# A minibinder for a helical face of a LuxR family regulator

An isoleucine juts from a helix of the target, a LuxR family transcriptional regulator from Sinomonas, with a leucine beside it and charged residues all around. An 80-residue minibinder was modelled against this site through its second and third helices.

Target sequence: MDSSDEAIEAIRVYLLDGHEVSRRGLRDLLEEQGMVVVGESETAAEAAARIPALRPDVAVLDARPAGGAGIEVCRRIRSIDKSIRCLILAEDHDEQVFRKTVLAGASGYLVKQLSGQDIAAAVRRAAAGEVLFDPEEEDRILSAAIEARQSRPGAYEGLTPKESRVLELLGQGMTNRQIADEMVLAEKTAKNYVSAVLAKLGLHHRTQAALYVAQAERRRHGPHA

Starting binder: SRLARMRRLLERYEEADSLAEKREALEEFAEVARAGGSSSSSSSSSSSSSDAAEAKRLKRAGRRFMRSLIEEEEEEEEAQ

Modelled complex:
Amino acid sequence: MDSSDEAIEAIRVYLLDGHEVSRRGLRDLLEEQGMVVVGESETAAEAAARIPALRPDVAVLDARPAGGAGIEVCRRIRSIDKSIRCLILAEDHDEQVFRKTVLAGASGYLVKQLSGQDIAAAVRRAAAGEVLFDPEEEDRILSAAIEARQSRPGAYEGLTPKESRVLELLGQGMTNRQIADEMVLAEKTAKNYVSAVLAKLGLHHRTQAALYVAQAERRRHGPHA
Amino acid sequence: SRLARMRRLLERYEEADSLAEKREALEEFAEVARAGGSSSSSSSSSSSSSDAAEAKRLKRAGRRFMRSLIEEEEEEEEAQ
């Protein structure tokens, strides 16, 4: 517990939260618990750029930072360095945000109303490689995703995987800014993807994307499946 | 038995050389594990508690592999 425990390096944490007061409070609490906050930011874009270089043990990511989605930051970080554990921090339990958090490869989903002691404990568990989700909920979410991907292969003919993702978001009615936020891209980059997708599919207007997606789904499952 | 089938499917995942083979193993694992949850409620009571513990351990490993596969597939999709 004593000197041999002191040989264990302090847990290095990165904080993403658009609210300065909340971010500062969490920083203070984690540092009181012997952790080192190696960086912090308000925006998803800044976090996505800085976290891989800083290589924290744990990234604590607000679900809705300024200018983006914390879950997409998690996806980007995990694709670059799987040793970086992610915890998503949300105002409330939201079923859809929770599901996306599990699928993004995060280690946990925390509600901000937790005490600082509970948040620090979660950070320690994530740093140790634990996954903090309820096992039955995680089973259902992961199994459903594995099975759904088989019946809907995730690629449309002639589109790259990123282009297919853009098409799906277009089909949901998202704007270029919303797509950029969702995928953690510059808005101009998202616009370029949208243009490329529409061109490849021979669509003249983005409003046609929802119909295209619906028709593609029907071809895969049959009209009366 | 169902546990033996679950175990072999996780071994198949570990031995797989491609994402497609990994996905196939986990898709079947998910189906077998789901059916096992139903039948465990109707199982006889003789040595069933050790089977329940083994099923729990296999499901935990399955979740870890499913998370890994989802991440690997996301990485492949993001490659240009």
């Amino acid at each position: 517990m004593d000197s041999s425990d002191e040989a264990i390096e302090a847990i290095r944490v990165y904080l993403l939260d658009g609210h300065e007061v909340s971010r500062r409070g969490l920083r203070d609490l984690l540092e009181e618990q012997g952790m080192v906050v190696v960086g912090e930011s308000e925006t998803a874009a800044e976090a996505a750029a800085r976290i891989p270089a800083l290589r924290p043990d744990v990234a604590v990511l607000d679900a809705r930072p300024a200018g983006g989605a914390g879950i997409e930051v998690c996806r980007r970080i995990r694709s670059i360095d799987k040793s970086i554990r992610c915890l998503i921090l949300a105002e409330d339990h939201d079923e859809q945000v929770f599901r996306k958090t599990v699928l993004a490869g995060a280690s946990g989903y925390l509600v901000k109303q937790l005490s600082g002691q509970d948040i620090a404990a979660a950070v320690r568990r994530a740093a140790a490689g634990e996954v903090l989700f309820d096992p039955e909920e995680e089973d259902r979410i992961l199994s459903a995703a594995i099975e759904a991907r088989q019946s809907r292969p995730g690629a449309y003919e002639g589109l790259t995987p990123k282009e297919s993702r853009v098409l799906e978001l277009l089909g949901q009615g998202m704007t270029n800014r919303q797509i950029a936020d969702e995928m953690v891209l510059a808005e101009k980059t998202a616009k370029n993807y949208v243009s490329a997708v529409l061109a490849k599919l021979g669509l003249h207007h983005r409003t046609q994307a929802a119909l295209y997606v619906a028709q593609a789904e029907r071809r895969r499952h049959g009209p009366h499946a | 038995s169902r546990l033996a089938r679950m175990r072999r499917l996780l071994e198949r995942y570990e031995e797989a050389d491609s994402l497609a083979e990994k996905r196939e193993a986990l898709e079947e694992f998910a189906e077998v594990a789901r059916a096992g949850g139903s039948s465990s409620s109707s199982s006889s009571s003789s040595s069933s508690s050790s089977d329940a513990a083994e099923a729990k351990r296999l499901k935990r490993a399955g979740r870890r592999f499913m998370r890994s596969l989802i991440e690997e597939e996301e990485e492949e999709e993001e490659a240009q």

All structures were predicted, and every outcome came from comparing computed interfaces, not from measurement. Each trial altered the baseline, the best design so far.

## The charged end of helix 3

Trial 1 made the replacement E73G in binder helix 3, where Glu73 lay against target Arg149 in a salt bridge. Given this replacement, the binder was predicted to bind far worse. No reliable pose emerged, and the baseline stood. Glycine removed the charge and may also have loosened the helix.

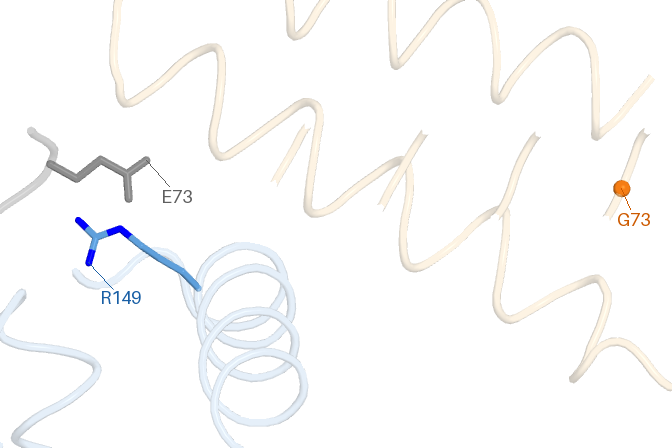
E73G near target Arg149, with the old side chain gray, the new one orange and target residues blue. Only one of the repeated predictions is pictured each time, with dashes for its possible hydrogen bonds; the discussion ignores those that don't recur across predictions.

Trial 2 combined R23V, E75V and E77Q. Binder Arg23, in helix 2, had hydrogen-bonded to the backbone of target Ile146 and touched Arg149. Binder Glu75 had paired with target Lys82, and binder Glu77 with target Arg149 while touching Pro161. With these replacements, predicted binding weakened sharply. The variant could not be placed with confidence and was dropped. Lost polar contacts were a plausible cause, though no single replacement could be blamed.

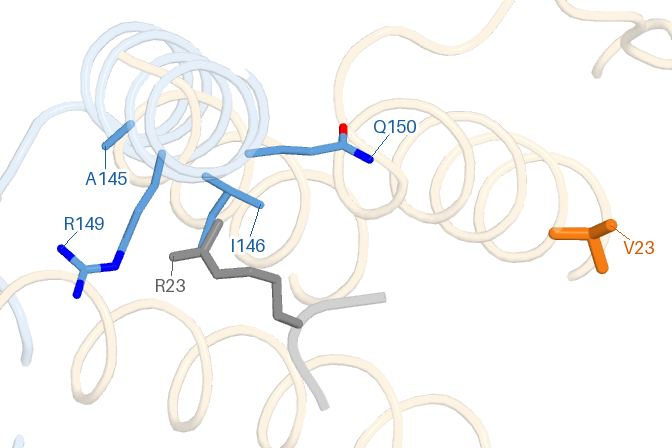
R23V with target Ala145, Ile146, Arg149 and Gln150.

Trial 3 introduced I70T, E77M and E78R, at positions that had touched target Ile146, Arg149 with Pro161, and Lys162, respectively. The set seemed to diminish computed affinity greatly. It gave no dependable pose and was discarded. Reduced hydrophobic cover, a lost salt bridge and a positive charge near target Lys162 could each have contributed.

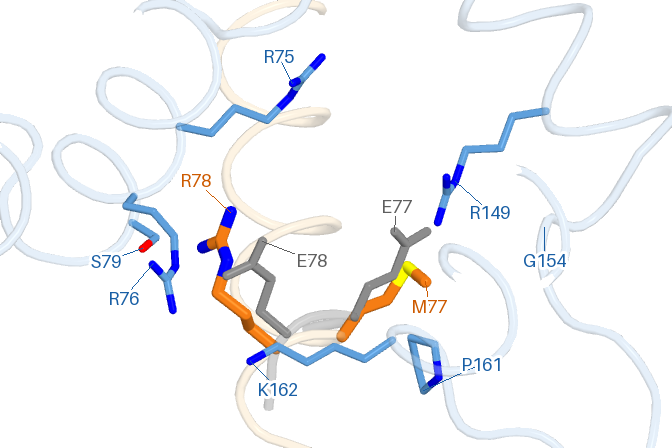
E78R and E77M, with target residues including Arg149, Pro161 and Lys162.

Trial 4 made E71Q, where binder Glu71 had formed a salt bridge with target Arg78. Carrying glutamine, the binder was now predicted to bind far more readily, and it became the baseline. Gln71 only grazed target Arg78, Ser79 and Lys82, so its contacts did not explain the gain.

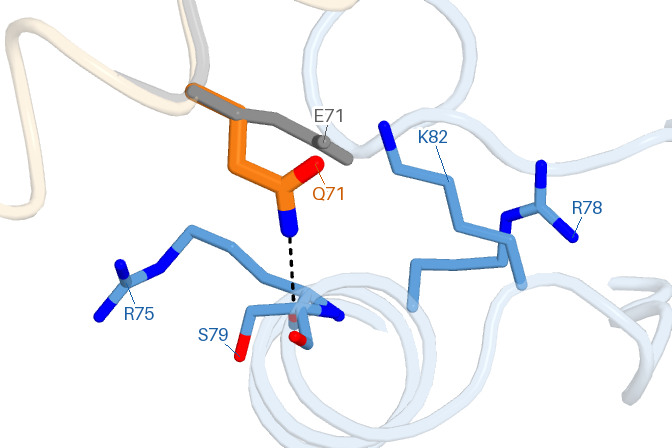
E71Q with target Arg75, Arg78, Ser79 and Lys82.

## The far end of helix 2

Trial 5 made R34I, where binder Arg34 had paired with target Glu147. Should this replacement be made, the prediction ran, recognition would deteriorate severely. No trustworthy pose was found, and arginine stayed. A short hydrocarbon side chain probably could not substitute for its reach and charge.

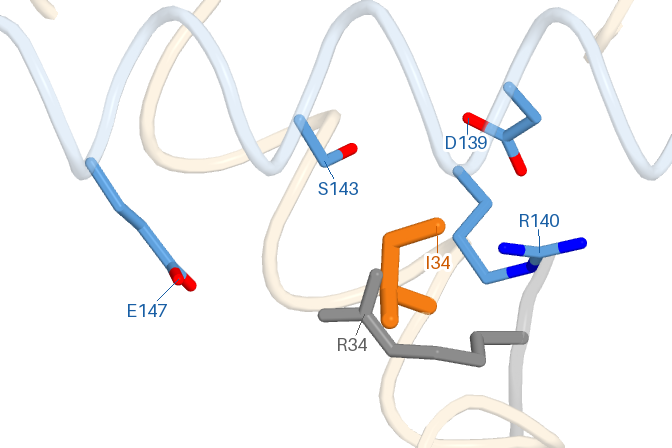
R34I with target Asp139, Arg140, Ser143 and Glu147.

Trial 6 made G37E at a binder position with no lasting target contact. Given glutamate there, the binder was expected to bind about the same. Glu37 also found no steady partner, probably because it lay outside the interface, and it was not kept.

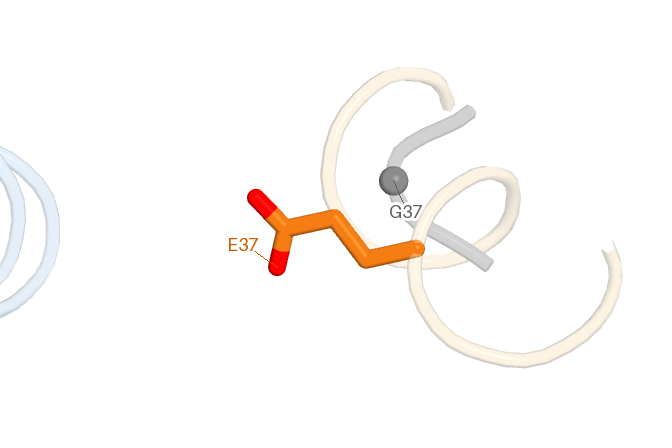
G37E, with no target residue near enough to draw.

## Around target Arg149 and Ser79

Trial 7 made E73A, where binder Glu73 still paired with target Arg149. With alanine, modelled binding weakened greatly, and the pose became uncertain. Glutamate stayed. Because alanine favors helices yet fared poorly like glycine, the missing acidic side chain was a likelier explanation than backbone flexibility.

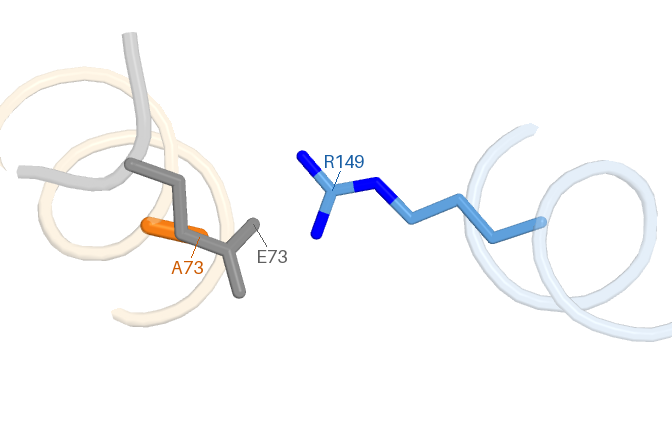
E73A beside target Arg149.

Trial 8 combined R23K, E75L and E77Y. Binder Arg23 had hydrogen-bonded to the target's Ile146 backbone and rested against Ile146 and Arg149. In this baseline, binder Glu75 touched target Ser79, and binder Glu77 paired with target Arg149 and Arg152. The combination seemed to diminish predicted affinity and was set aside. Binder Lys23 touched target Arg149 but lacked the hydrogen bond, Leu75 met target Ser79, and Tyr77 lay on target Arg152 and Pro161 without salt bridges. The missing polar interactions may have been responsible.

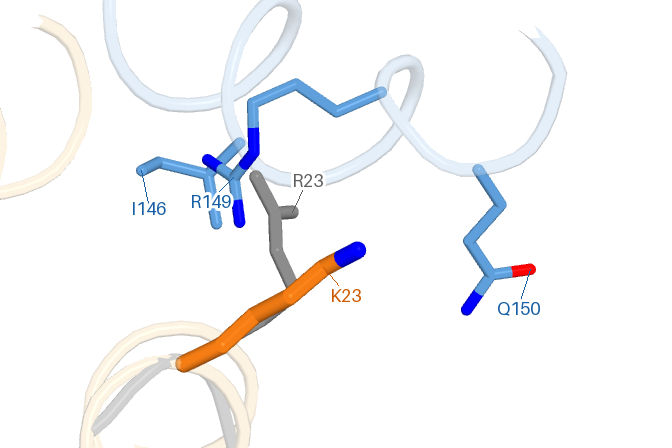
R23K with target Ile146, Arg149 and Gln150.

Trial 9 made E75L alone, at the position touching target Ser79. So altered, the binder was predicted to bind much as before, and the baseline stood. Leucine preserved that contact, although binder Arg67 left target Val131. The preceding loss therefore probably involved R23K, E77Y or both.

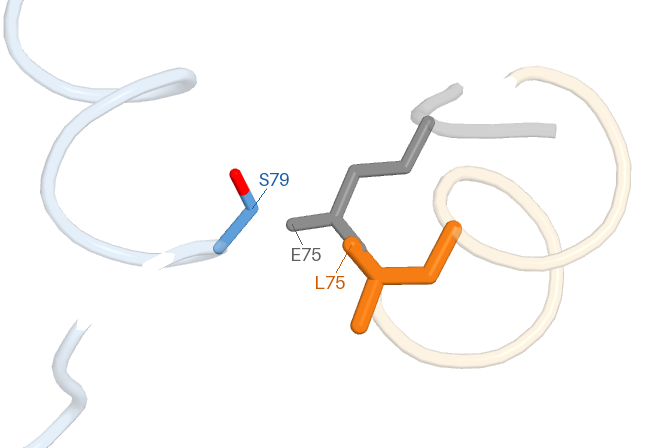
E75L beside target Ser79.

## The Ile146 patch and the neighboring Arg75 helix

Trial 10 made E27V in helix 2, where binder Glu27 had rested on target Ile146. Should valine take its place, recognition was expected to improve, and the replacement was carried forward. Val27 touched target Ile146, Glu147 and Gln150, while binder Arg23 reached target Gln150 and binder Glu74 reached target Arg75. A nonpolar side chain probably suited the isoleucine better and avoided repulsion from target Glu147.

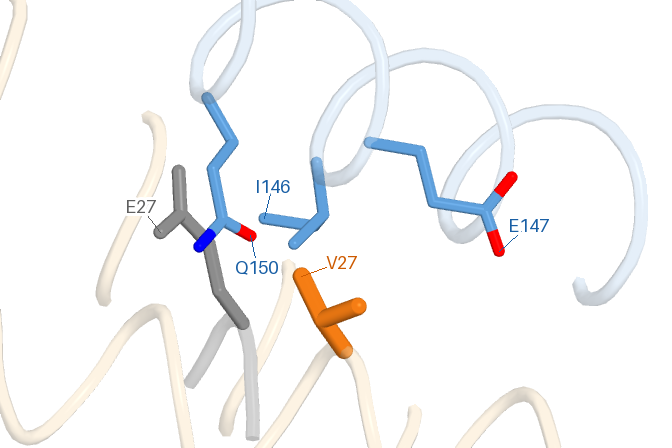
E27V with target Ile146, Glu147 and Gln150.

Trial 11 made E74Y in helix 3, where binder Glu74 had lain against target Arg75 in a salt bridge. Tyrosine seemed to enhance computed affinity and joined the baseline. It contacted target Arg75 and Ser79 and hydrogen-bonded to target Glu72. Binder Glu75 and Glu78 also gained salt bridges to target Lys82 and Lys162, respectively. The broad ring and these polar contacts apparently outweighed the lost charge pair.

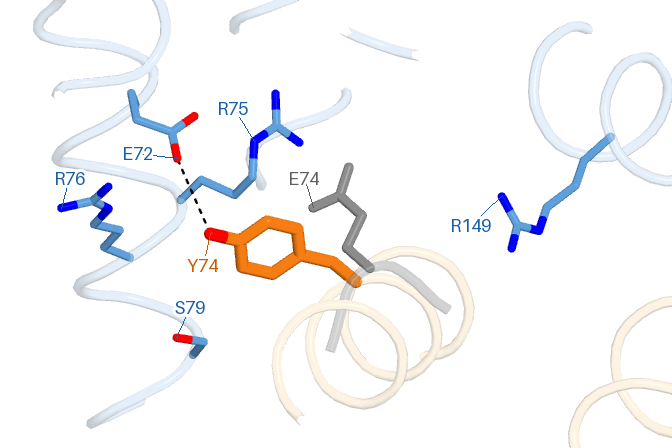
E74Y with target Glu72, Arg75, Arg76, Ser79 and Arg149.

## The periphery and the central helix face

Trial 12 made A52R early in helix 3, where binder Ala52 had no consistent target contact. With arginine, predicted binding held roughly steady. The longer side chain likewise found no stable partner, presumably lying too far away, and alanine was retained.

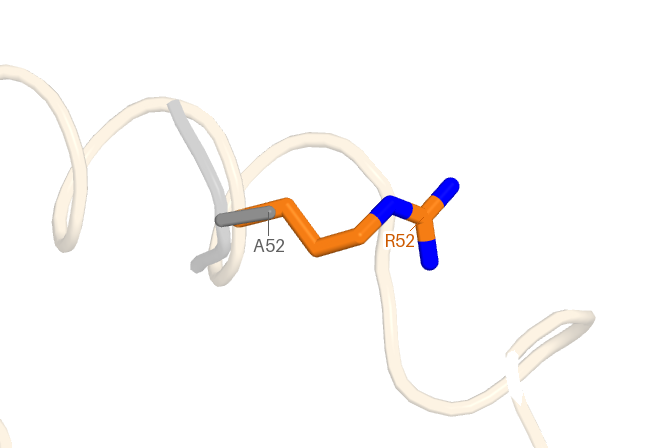
A52R, with no target residue within drawing distance.

Trial 13 combined L9A, A30I and A55Y, in helices 1, 2 and 3. Binder Ala30 had brushed target Ser143 and Glu147, while the other positions made no steady contact. Bearing all three, the binder was now predicted to bind more readily and became the baseline. Ile30 settled against target Ser143, Ile146 and Glu147, whereas Ala9 and Tyr55 stayed clear of the interface.

Binder Leu26 gained contact with target Ile146, and binder Met66 with target Ser143. Binder Lys59 took over the salt bridge to target Asp139 from binder Arg63, and binder Val27 withdrew from target Ile146 and Glu147. Fuller packing by Ile30 was a plausible cause, but no variant isolated it.

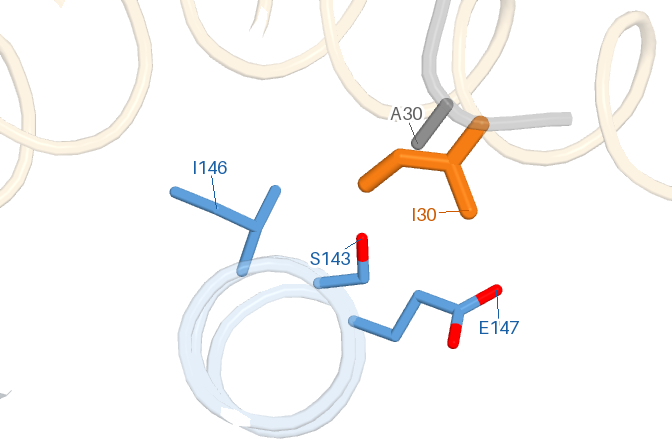
A30I with target Ser143, Ile146 and Glu147.

Trial 14 introduced M66A, Q71D and Y74E. Binder Met66 had covered target Leu142, Ser143 and Ile146; Gln71 had touched target Arg78; and Tyr74 had lain on target Arg75 and Ser79. Should all three be made, recognition was predicted to deteriorate greatly, so none was kept. Ala66 lost target Ser143, Asp71 paired with target Arg78 and touched Lys82, and Glu74 scarcely reached target Arg75. Binder Arg67 left target Val131 and Leu142, while binder Arg63 paired again with target Asp139. The new salt bridges apparently could not offset thinner packing.

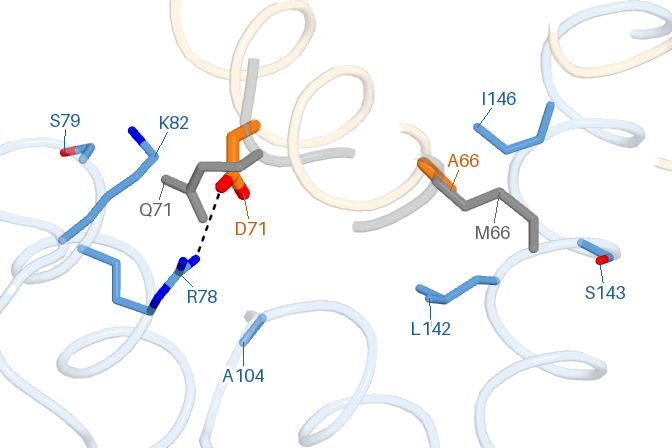
M66A and Q71D, with target residues including Arg78, Lys82, Leu142, Ser143 and Ile146.

Trial 15 combined M66L, I70Y and E78Q. Binder Met66 had covered the same patch, Ile70 had touched target Ile146, and Glu78 had paired with target Lys162. Given this set, the binder was expected to bind far worse, and the baseline stood. Tyr70 reached target Leu103, Ala145, Ile146 and Arg149, but Leu66 missed target Ser143 and Gln78 had no steady partner. Binder Leu26, Gln71 and Tyr74 lost target Ile146, Arg78 and Ser79, respectively, although binder Arg63 regained target Asp139. The bulky ring may have displaced its neighbors, but the other replacements could equally have mattered.

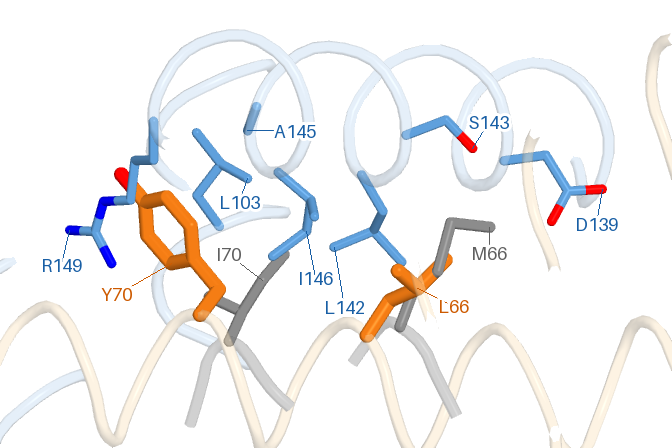
I70Y and M66L, with target residues including Leu103, Leu142, Ile146 and Arg149.

Trial 16 made R23Y, where binder Arg23 had hydrogen-bonded to the target's Ile146 backbone and touched Arg149 and Gln150. With tyrosine, modelled binding weakened, so arginine stayed. Tyr23 touched the same residues without the hydrogen bond. Binder Glu73 gained target Pro161, but binder Arg67, Tyr74 and Glu77 lost their links to target Val131, Ser79 and Arg149, respectively. The backbone bond probably outweighed repulsion between the arginines, consistent with the valine- and lysine-containing variants.

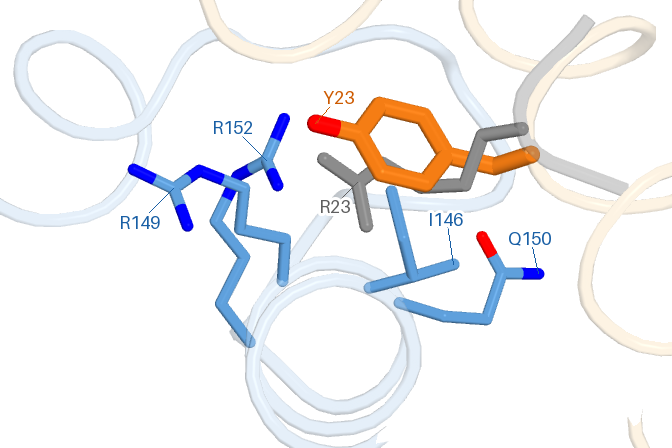
R23Y with target Ile146, Arg149, Gln150 and Arg152.

## The whole interface

The best design came from trial 13 and carried L9A, E27V, A30I, A55Y, E71Q and E74Y. Its interface was modelled confidently, and its predicted binding was far better than the starting binder's.

Final binder: SRLARMRRALERYEEADSLAEKREALVEFIEVARAGGSSSSSSSSSSSSSDAAEYKRLKRAGRRFMRSLIQEEYEEEEAQ

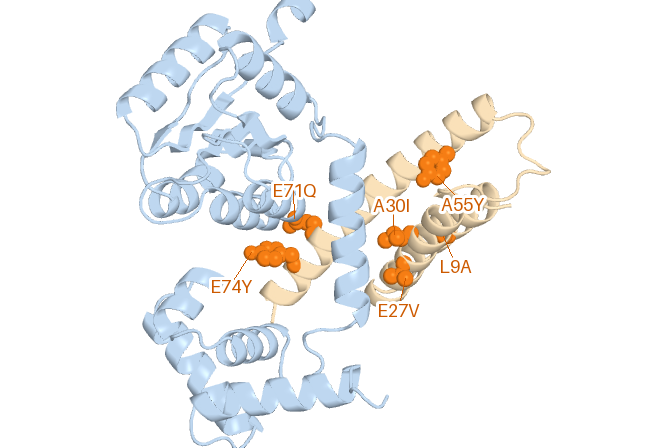
The final complex, with the target pale blue, the binder pale orange and side chains differing from the start as orange spheres.

The predictions favored a nonpolar center, with binder Leu26, Val27, Ile30, Met66 and Ile70 along the target helix from Leu142 to Gln150. Around it, they favored complementary charges, most clearly binder Arg34 for target Glu147 and binder Glu73 for target Arg149. Binder Lys59, Arg63 and Arg67 met target Glu138 and Asp139, though these positions were never varied. Arginine was preferred at binder position 23, neutral glutamine at 71 and tyrosine at 74, while the replacements at 37 and 52, and leucine at 75, mattered little.

They disfavored removing the charges at binder positions 34 and 73 or giving up the backbone hydrogen bond at 23. Changes at 66, 70, 77 and 78 also fared poorly, although only in combinations. A salt bridge alone was an unreliable guide, since at 71 and 74 the predictions preferred an uncharged side chain.